# Interface edits in a minibinder against a COQ10 START domain protein

The binder covers a largely hydrophobic surface of the coenzyme Q-binding protein COQ10 START domain-containing protein from Pentapetalae. Strands and loops supply aromatic and aliphatic side chains, and a helix beside them presents both nonpolar and charged residues.

Target sequence: MSVFVAPSSCKSLLVSGKPWNHKAVVLPPRLQCGFTFSCQTKPKPLMIIAQMANPSTYSSRISTDVPLYELPGATFDQYLEDKPRVFRAIFPDKQRSQQLSEEEWRINMLPIDFLFQTVKPVIDMRVRCKSQGIEYPPEVPNDITKVVELEIIRWELQGLDDVLKPSQFSLGVKGILYPDRRGPRTRLTGTLQINMSFILPAAVSLIPEEVRREVAESVLRRLMENMKSKVNGSLLADYSSFKREKSIR

Starting binder sequence: SSPRKKPVKLTIAAFSFFIGIIFKILRSFFNSIGDGDDDEEAEEDLQRLFPKSQSKLESYIKKKLKKQ

Modelled complex:
């Protein structure tokens, strides 16, 4: 039987315990490689496909700017203050999401089929409302009265742990929306940014980096334009309902 | 037929496979937004450039390689 083998590199783990224990002080924890070096064994040469190059990073950023029609008793600022309502307008399926805190929601996304497995993506999204220029993102003018930010802060691919681990893939999605009243007409202005990083097999470097980037980022941009239209449509439709609710009173 | 052709074909297939996974994840996120009224139009737009089938994505990559 096999106790075989032993537990691989237990020793590595042991050594890693140190950083937490030294001095009192907190060194801010570097993230560090992690104490885990547990896979420090040199892989055999047969792991050619698993031998990865530096991470490949792809990103795209798009902006939106559409007409916004407000009522004096039902401003878009007032609408944005109800974060659960804003979240639900964008993500309407109550069966797939739950609020984790005042600012965070977990979304269980539709499963995807990946070769011989079904993968269930789960993300945690943070919704923050900021006002009066305080802690605004750099791209937002300080004279905007209110801004909402939506950001993925954690994600997980359930059912794919052996093939695409979080250390091999990172996804950042950040959306920003605000009423912009600086011009002659009020606009709903915003940006969407997506960043992706992943480690590809080293053989992929036979494709020039510029070609890889052009392919990845052009598809990303097309999907982002559709995401943008969908979010704006859902928000403006719900804002119209909000305005009607306030008018009846 | 050169032995080098096989590594290039395999490389294109590998890149297409990983990109395909990533965009399936993003499409799942897109389908979580709103009521889904626009999903079919978005899918058709993506299919004109990057069809769901891996072979068509590989063809697109080959076209871009020729422009080098």
């Amino acid at each position: 039987m096999s106790v075989f083998v032993a537990p691989s590199s237990c020793k590595s783990l042991l050594v890693s315990g140190k950083p937490w224990n030294h001095k009192a002080v907190v060194l801010p924890p570097r993230l560090q490689c992690g104490f885990t070096f547990s896979c420090q064994t040199k892989p055999k040469p047969l792991m050619i496909i698993a031998q990865m190059a530096n991470p490949s990073t792809y990103s795209s950023r798009i902006s939106t700017d559409v007409p916004l029609y407000e009522l004096p008793g039902a401003t878009f600022d007032q609408y944005l203050e109800d974060k659960p309502r804003v979240f639900r307008a964008i993500f309407p399926d109550k069966q797939r999401s739950q609020q984790l805190s005042e600012e965070e929601w977990r979304i269980n996304m539709l499963p995807i089929d990946f070769l011989f497995q079904t993968v269930k993506p789960v993300i945690d999204m943070r919704v923050r409302c900021k006002s009066q220029g305080i802690e605004y993102p750099p791209e937002v003018p300080n004279d905007i009265t209110k801004v909402v930010e939506l950001e993925i802060i954690r994600w997980e691919l359930q059912g794919l742990d052996d093939v695409l681990k979080p250390s091999q893939f990172s996804l950042g999605v950040k959306g920003i929306l605000y009423p912009d009243r600086r011009g002659p007409r009020t606009r709903l202005t915003g940006t969407l940014q997506i960043n992706m990083s992943f480690i590809l097999p080293a053989a992929v470097s036979l494709i020039p980096e510029e070609v890889r980037r052009e392919v990845a980022e052009s598809v990303l941009r097309r999907l982002m334009e559709n995401m943008k239209s969908k979010v704006n449509g859902s928000l403006l439709a719900d804002y119209s309902s909000f305005k009607r609710e306030k008018s009846i009173r | 037929s050169s032995p080098r052709k096989k590594p290039v074909k395999l490389t294109i297939a590998a890149f297409s496979f990983f990109i395909g996974i990533i965009f399936k994840i993003l499409r799942s996120f897109f389908n979580s937004i709103g009521d889904g009224d626009d999903d079919e139009e978005a899918e058709e737009d993506l299919q004109r450039l990057f069809p769901k089938s891996q072979s068509k994505l590989e063809s697109y990559i080959k076209k871009k390689l020729k422009k080098q």

The 68-residue binder lays its first helix across this surface, while its second runs along the target helix spanning V211 to K230. Below, residues numbered above 68 belong to the target, and the others to the binder unless stated otherwise. All structures and changes in binding are computed, not measured. Each mutant is compared with the working design, the best sequence up to that point.

## F17V, L26M and D45Y

With F17V, L26M and D45Y, predicted binding stays level. M26 reaches beyond L223 to I194 and M227, but V17 lets go of L115. Y45 exchanges a salt bridge with R222 for a hydrogen bond to N226, and the D39–K230 salt bridge also disappears. Gains and losses may cancel, and the edits are not kept.

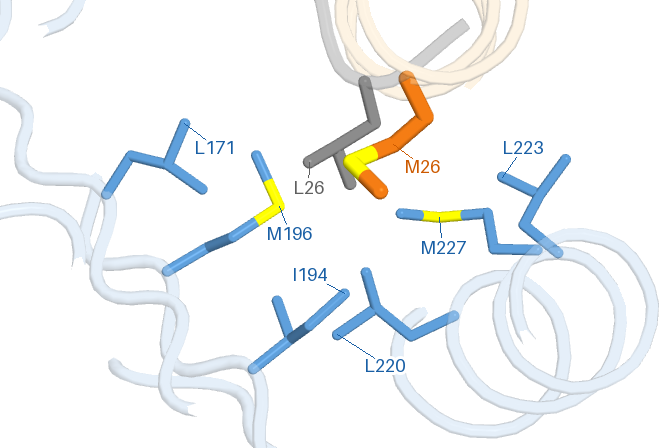
L26M is shown near target I194, L223 and M227, with the old side chain gray, the new one orange and target residues blue. These views use one predicted model apiece and draw its polar contacts as dashes; the text counts only contacts that most of the models share.

## A42V

The A42V mutant is computed to be inconsequential. Alanine and valine both rest against N226, so the added bulk finds no new partner. A42 stays.

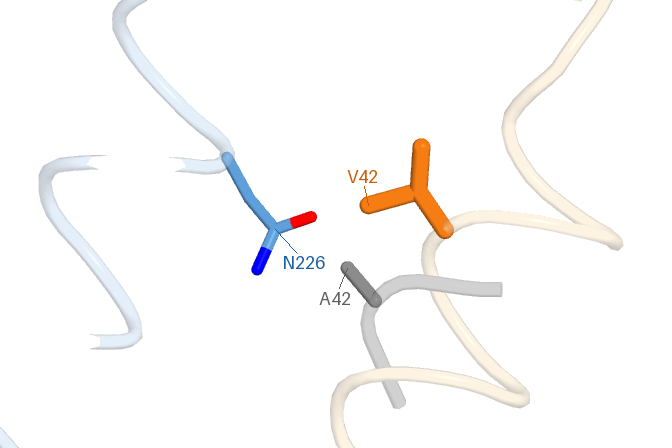
A42V is shown beside target N226.

## Q54M

Expected affinity for Q54M is essentially unaltered. Q54, in the second helix, has no lasting target contact, and methionine only grazes V215. The starting sequence remains the working design.

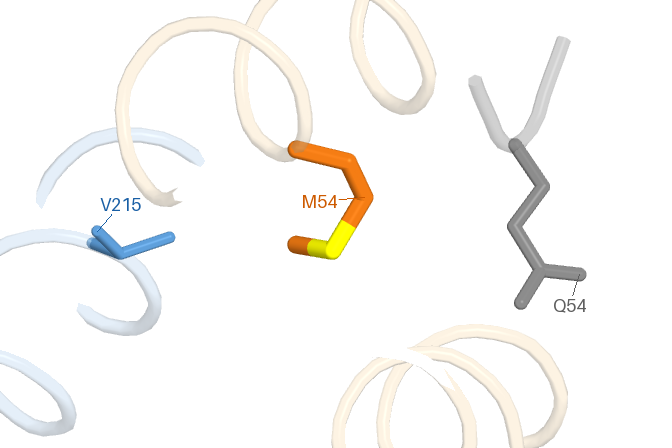
Q54M is shown near target V215, with the old binder superposed on the new pose.

## I25R and F30K

When I25R and F30K are introduced, predicted binding declines. Originally I25 touches L157, and F30 lies against L223, N226, M227 and K230. The mutant cannot be placed reliably, so its contacts are unknown. Burying positive charges among nonpolar residues and beside K230 is plausibly costly, though neither edit is tested alone. Both are discarded.

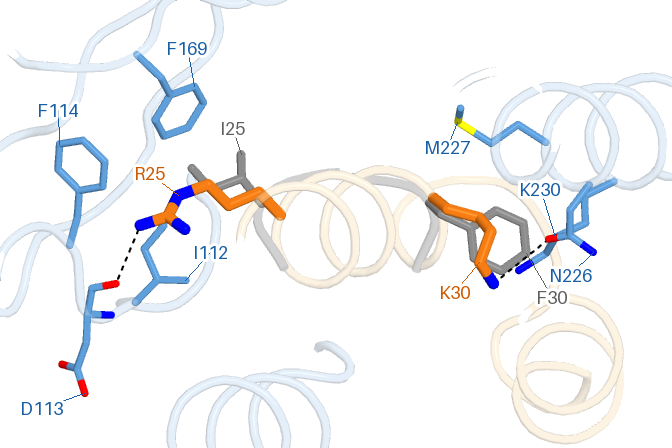
I25R and F30K are shown with target I112, F114, F169, M227 and K230.

## T11A

Given T11A, modelled binding rises. T11, in the first helix, hydrogen-bonds to the backbone of A203 and touches V204, L206 and I207; alanine keeps only L206 and I207. Lost contacts do not explain a gain, but alanine favors helices and may sit more easily on this nonpolar patch. T11A enters the working design.

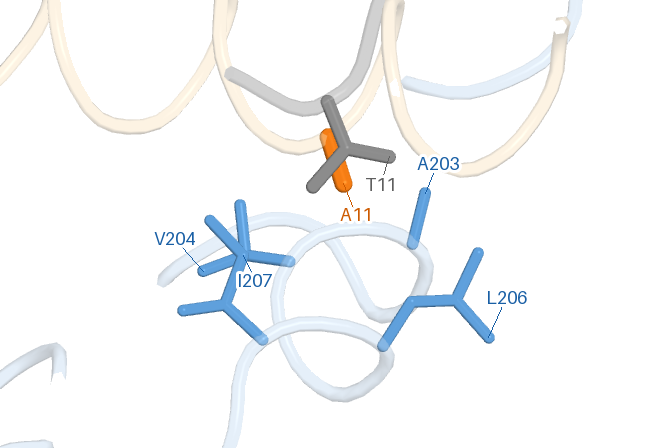
T11A is shown with target A203, V204, L206 and I207.

## F15H

The computed verdict on F15H is detrimental. F15 nestles among L200, V204, I207, R212 and V215, and histidine loses L200 and V215. The smaller, more polar ring probably fills this mostly hydrophobic pocket less well. F15 is retained.

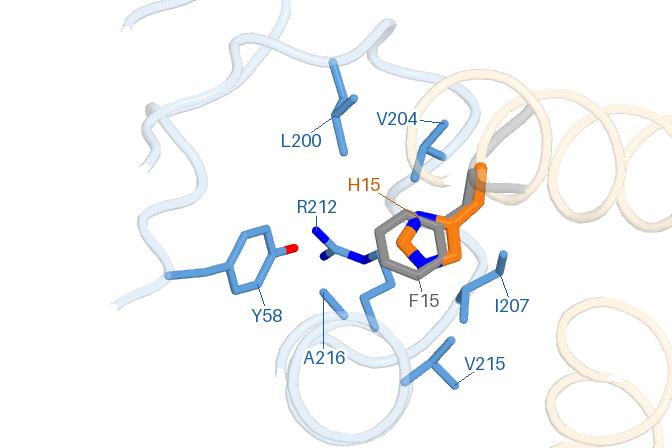
F15H is shown among target L200, V204, I207, R212 and V215.

## L10V, F23T and I25L

Predicted affinity for L10V, F23T and I25L together is about unchanged. L25 adds I112, P121 and F169 to the existing L157 contact, whereas T23 only brushes V219 and L223, where phenylalanine rested on V219. Position 10 stays off the target. A better fit at 25 may offset the lost ring, and none of the edits is kept.

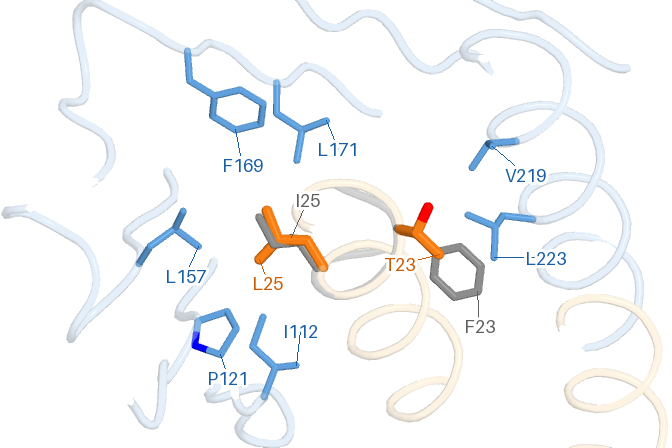
I25L and F23T are shown with target I112, P121, L157, F169, V219 and L223.

## S16A and F30Y

Once S16A and F30Y are made, modelled binding improves. Y30 preserves the ring's contacts with N226, M227 and K230 and the backbone hydrogen bond to K230. It also recovers L223, which F30 touches in the starting complex but not in the working design, and D45 gains a hydrogen bond to N226. A16 has no stable target contact but may steady the helix, so the credit cannot be divided. Both edits are carried forward.

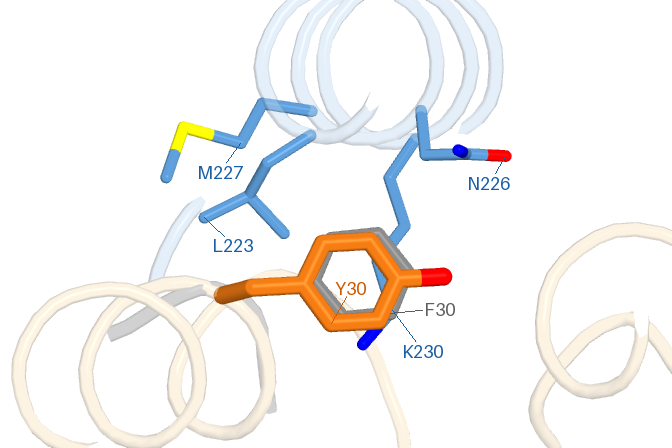
F30Y is shown against target L223, N226, M227 and K230.

## I33M and P51D

With I33M and P51D, predicted binding drops. I33, in the loop between the binder's helices, fits among I90, F91, M227, K230 and V231. Methionine keeps only F91, M227 and the backbone hydrogen bond to K230. Position 51 engages the target in neither form. Looser loop packing may contribute, but the edits are not separated, and the mutant is set aside.

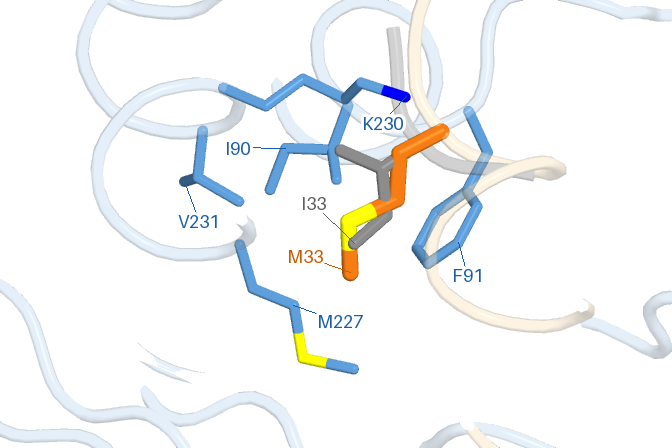
I33M is shown among target I90, F91, M227, K230 and V231.

## Q47M, R48D and L49F

The combination of Q47M, R48D and L49F is predicted to make little difference. R48D removes a positive charge close to R222, which should relieve repulsion, but the D45–R222 salt bridge is lost. F49 only skims V219 and R222, which leucine contacts more fully, and position 47 remains unengaged. The working design stands.

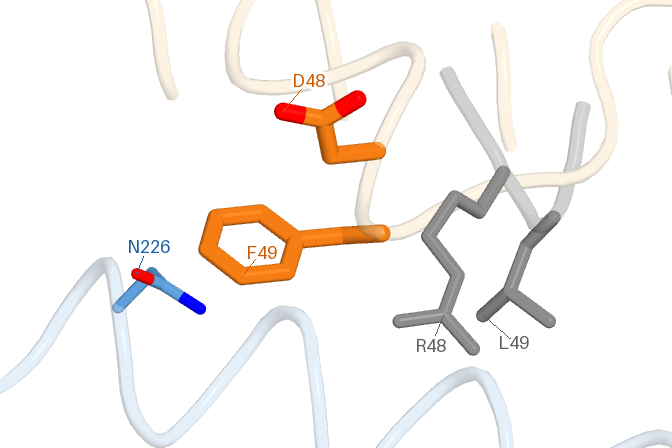
L49F and R48D are shown with target N226, with the old binder superposed on the new pose.

## L10V and I19V

Computed affinity for L10V with I19V is much the same. V10 comes just within reach of A203, while shortening I19 trades contact with A216 for a glancing one with V219. Neither edit is adopted.

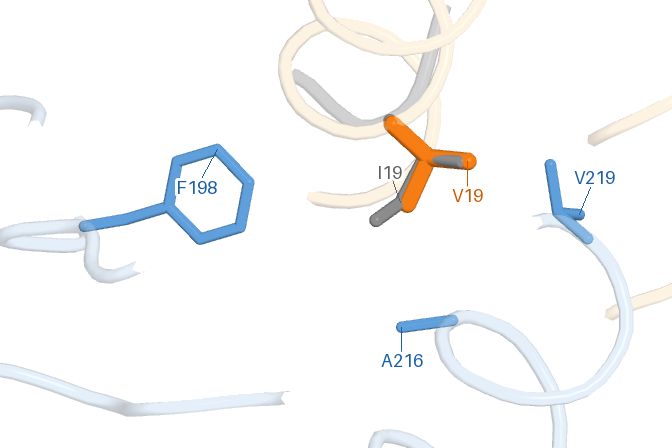
I19V is shown near target F198, A216 and V219.

## Y30H, I33F and A42S

When Y30H, I33F and A42S are introduced, expected binding weakens. H30 loses L223 and the backbone hydrogen bond to K230. F33 keeps its own backbone bond to K230 but no longer lies against that residue, and S42 leaves N226. D45 also loses its polar links to R222 and N226. A loosened hold on the target helix is a plausible cause, with no single edit isolated. All are discarded.

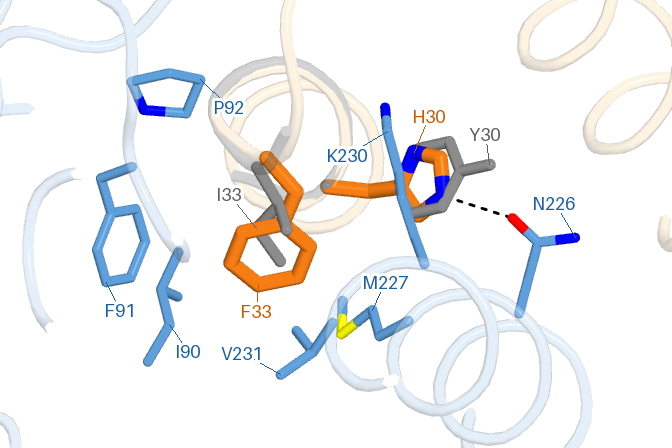
I33F and Y30H are shown with target I90, F91, N226, M227, K230 and V231.

## S28N, I33M and L49F

Given S28N, I33M and L49F, modelled binding stays level. N28 preserves the hydrogen bond to the L110 backbone and adds contact with I112, while F49 keeps R222 but loses V219. Here M33 gives up only I90, which suggests that methionine is tolerable when it still reaches K230 and V231. The edits are not carried forward.

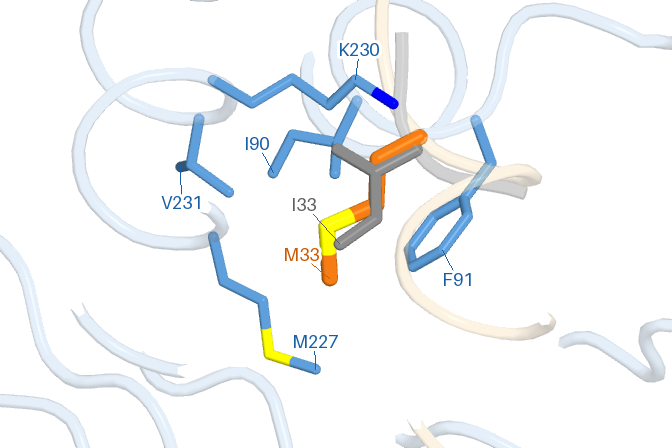
I33M is shown with target I90, F91, M227, K230 and V231.

## P51D, S53K and Q54M

The computed verdict on P51D, S53K and Q54M is strongly beneficial. Where serine has no lasting contact, K53 forms a salt bridge with E214 and lies along V215 and S218. Lysine suits such an edge, with a nonpolar stem and a charged tip. D51 stays off the target and M54 grazes V215. In the first helix, F23 gains M196 and L220, and I19 shifts from A216 to F198.

Because Q54M alone made little difference earlier, S53K is a plausible contributor, but it is not isolated, and replacing a helical proline may also matter. All three edits join the working design.

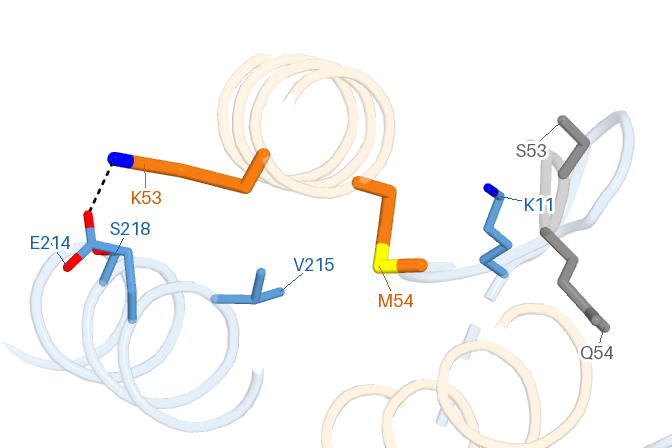
S53K and Q54M are shown near target E214, V215 and S218, with the old binder superposed on the new pose.

## P7A and I21S

Predicted affinity for P7A with I21S is improved. Position 7 only brushes L206 before and after. S21, although smaller than isoleucine, keeps F114 and adds L115, while F17 gains F116 and I25 gains F114. S28 loses its hydrogen bond to the L110 backbone. Less bulk at 21 may let the helix settle against this stretch of the target, and removing proline may favor the helix itself. Both edits are kept, with their shares unresolved.

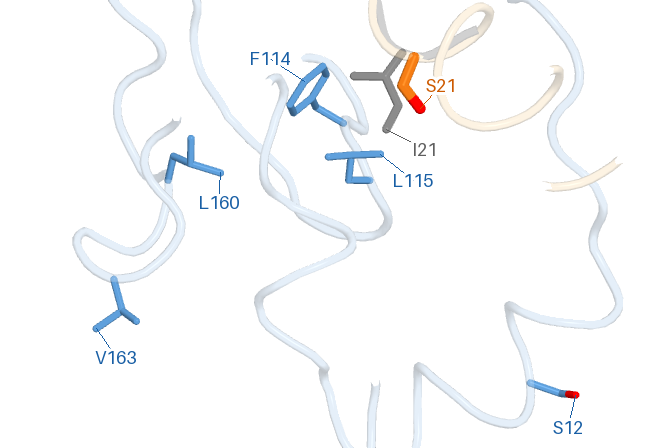
I21S is shown with target F114, L115, L160 and V163.

## The final design and what the target favors

The best design carries P7A, T11A, S16A, I21S, F30Y, P51D, S53K and Q54M. Its interface is modelled with confidence, and it is predicted to bind far better than the starting binder.

Final binder sequence: SSPRKKAVKLAIAAFAFFIGSIFKILRSFYNSIGDGDDDEEAEEDLQRLFDKKMSKLESYIKKKLKKQ

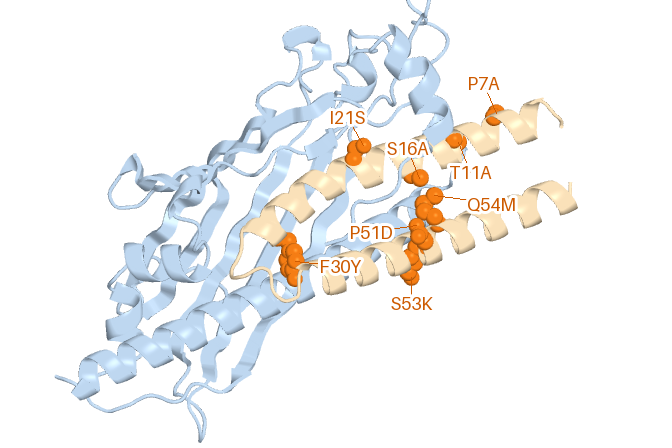
The final complex is shown with the target pale blue, the binder pale orange and side chains that differ from the start as orange spheres.

The predictions favor a hydrophobic face on the first helix, carried by F15, F18, I22, F23, I25, L26 and F29. Position 15 prefers phenylalanine to histidine, position 30 suits a large aromatic ring spanning L223 to K230, and isoleucine at 33 fits between F91 and the target helix. Small residues suit the margins: alanine at 11 and, alongside P7A, serine at 21. On the second helix, L46, L49, F50 and L57 cover the nonpolar side of the target helix, while D39, D45 and K53 pair with its charged K230, R222 and E214.

The predictions disfavor placing positive charges together at 25 and 30, putting a more polar ring at 15, and combining edits that loosen positions 30 and 33. Extra nonpolar bulk alone at 42 or 54 brings no expected benefit.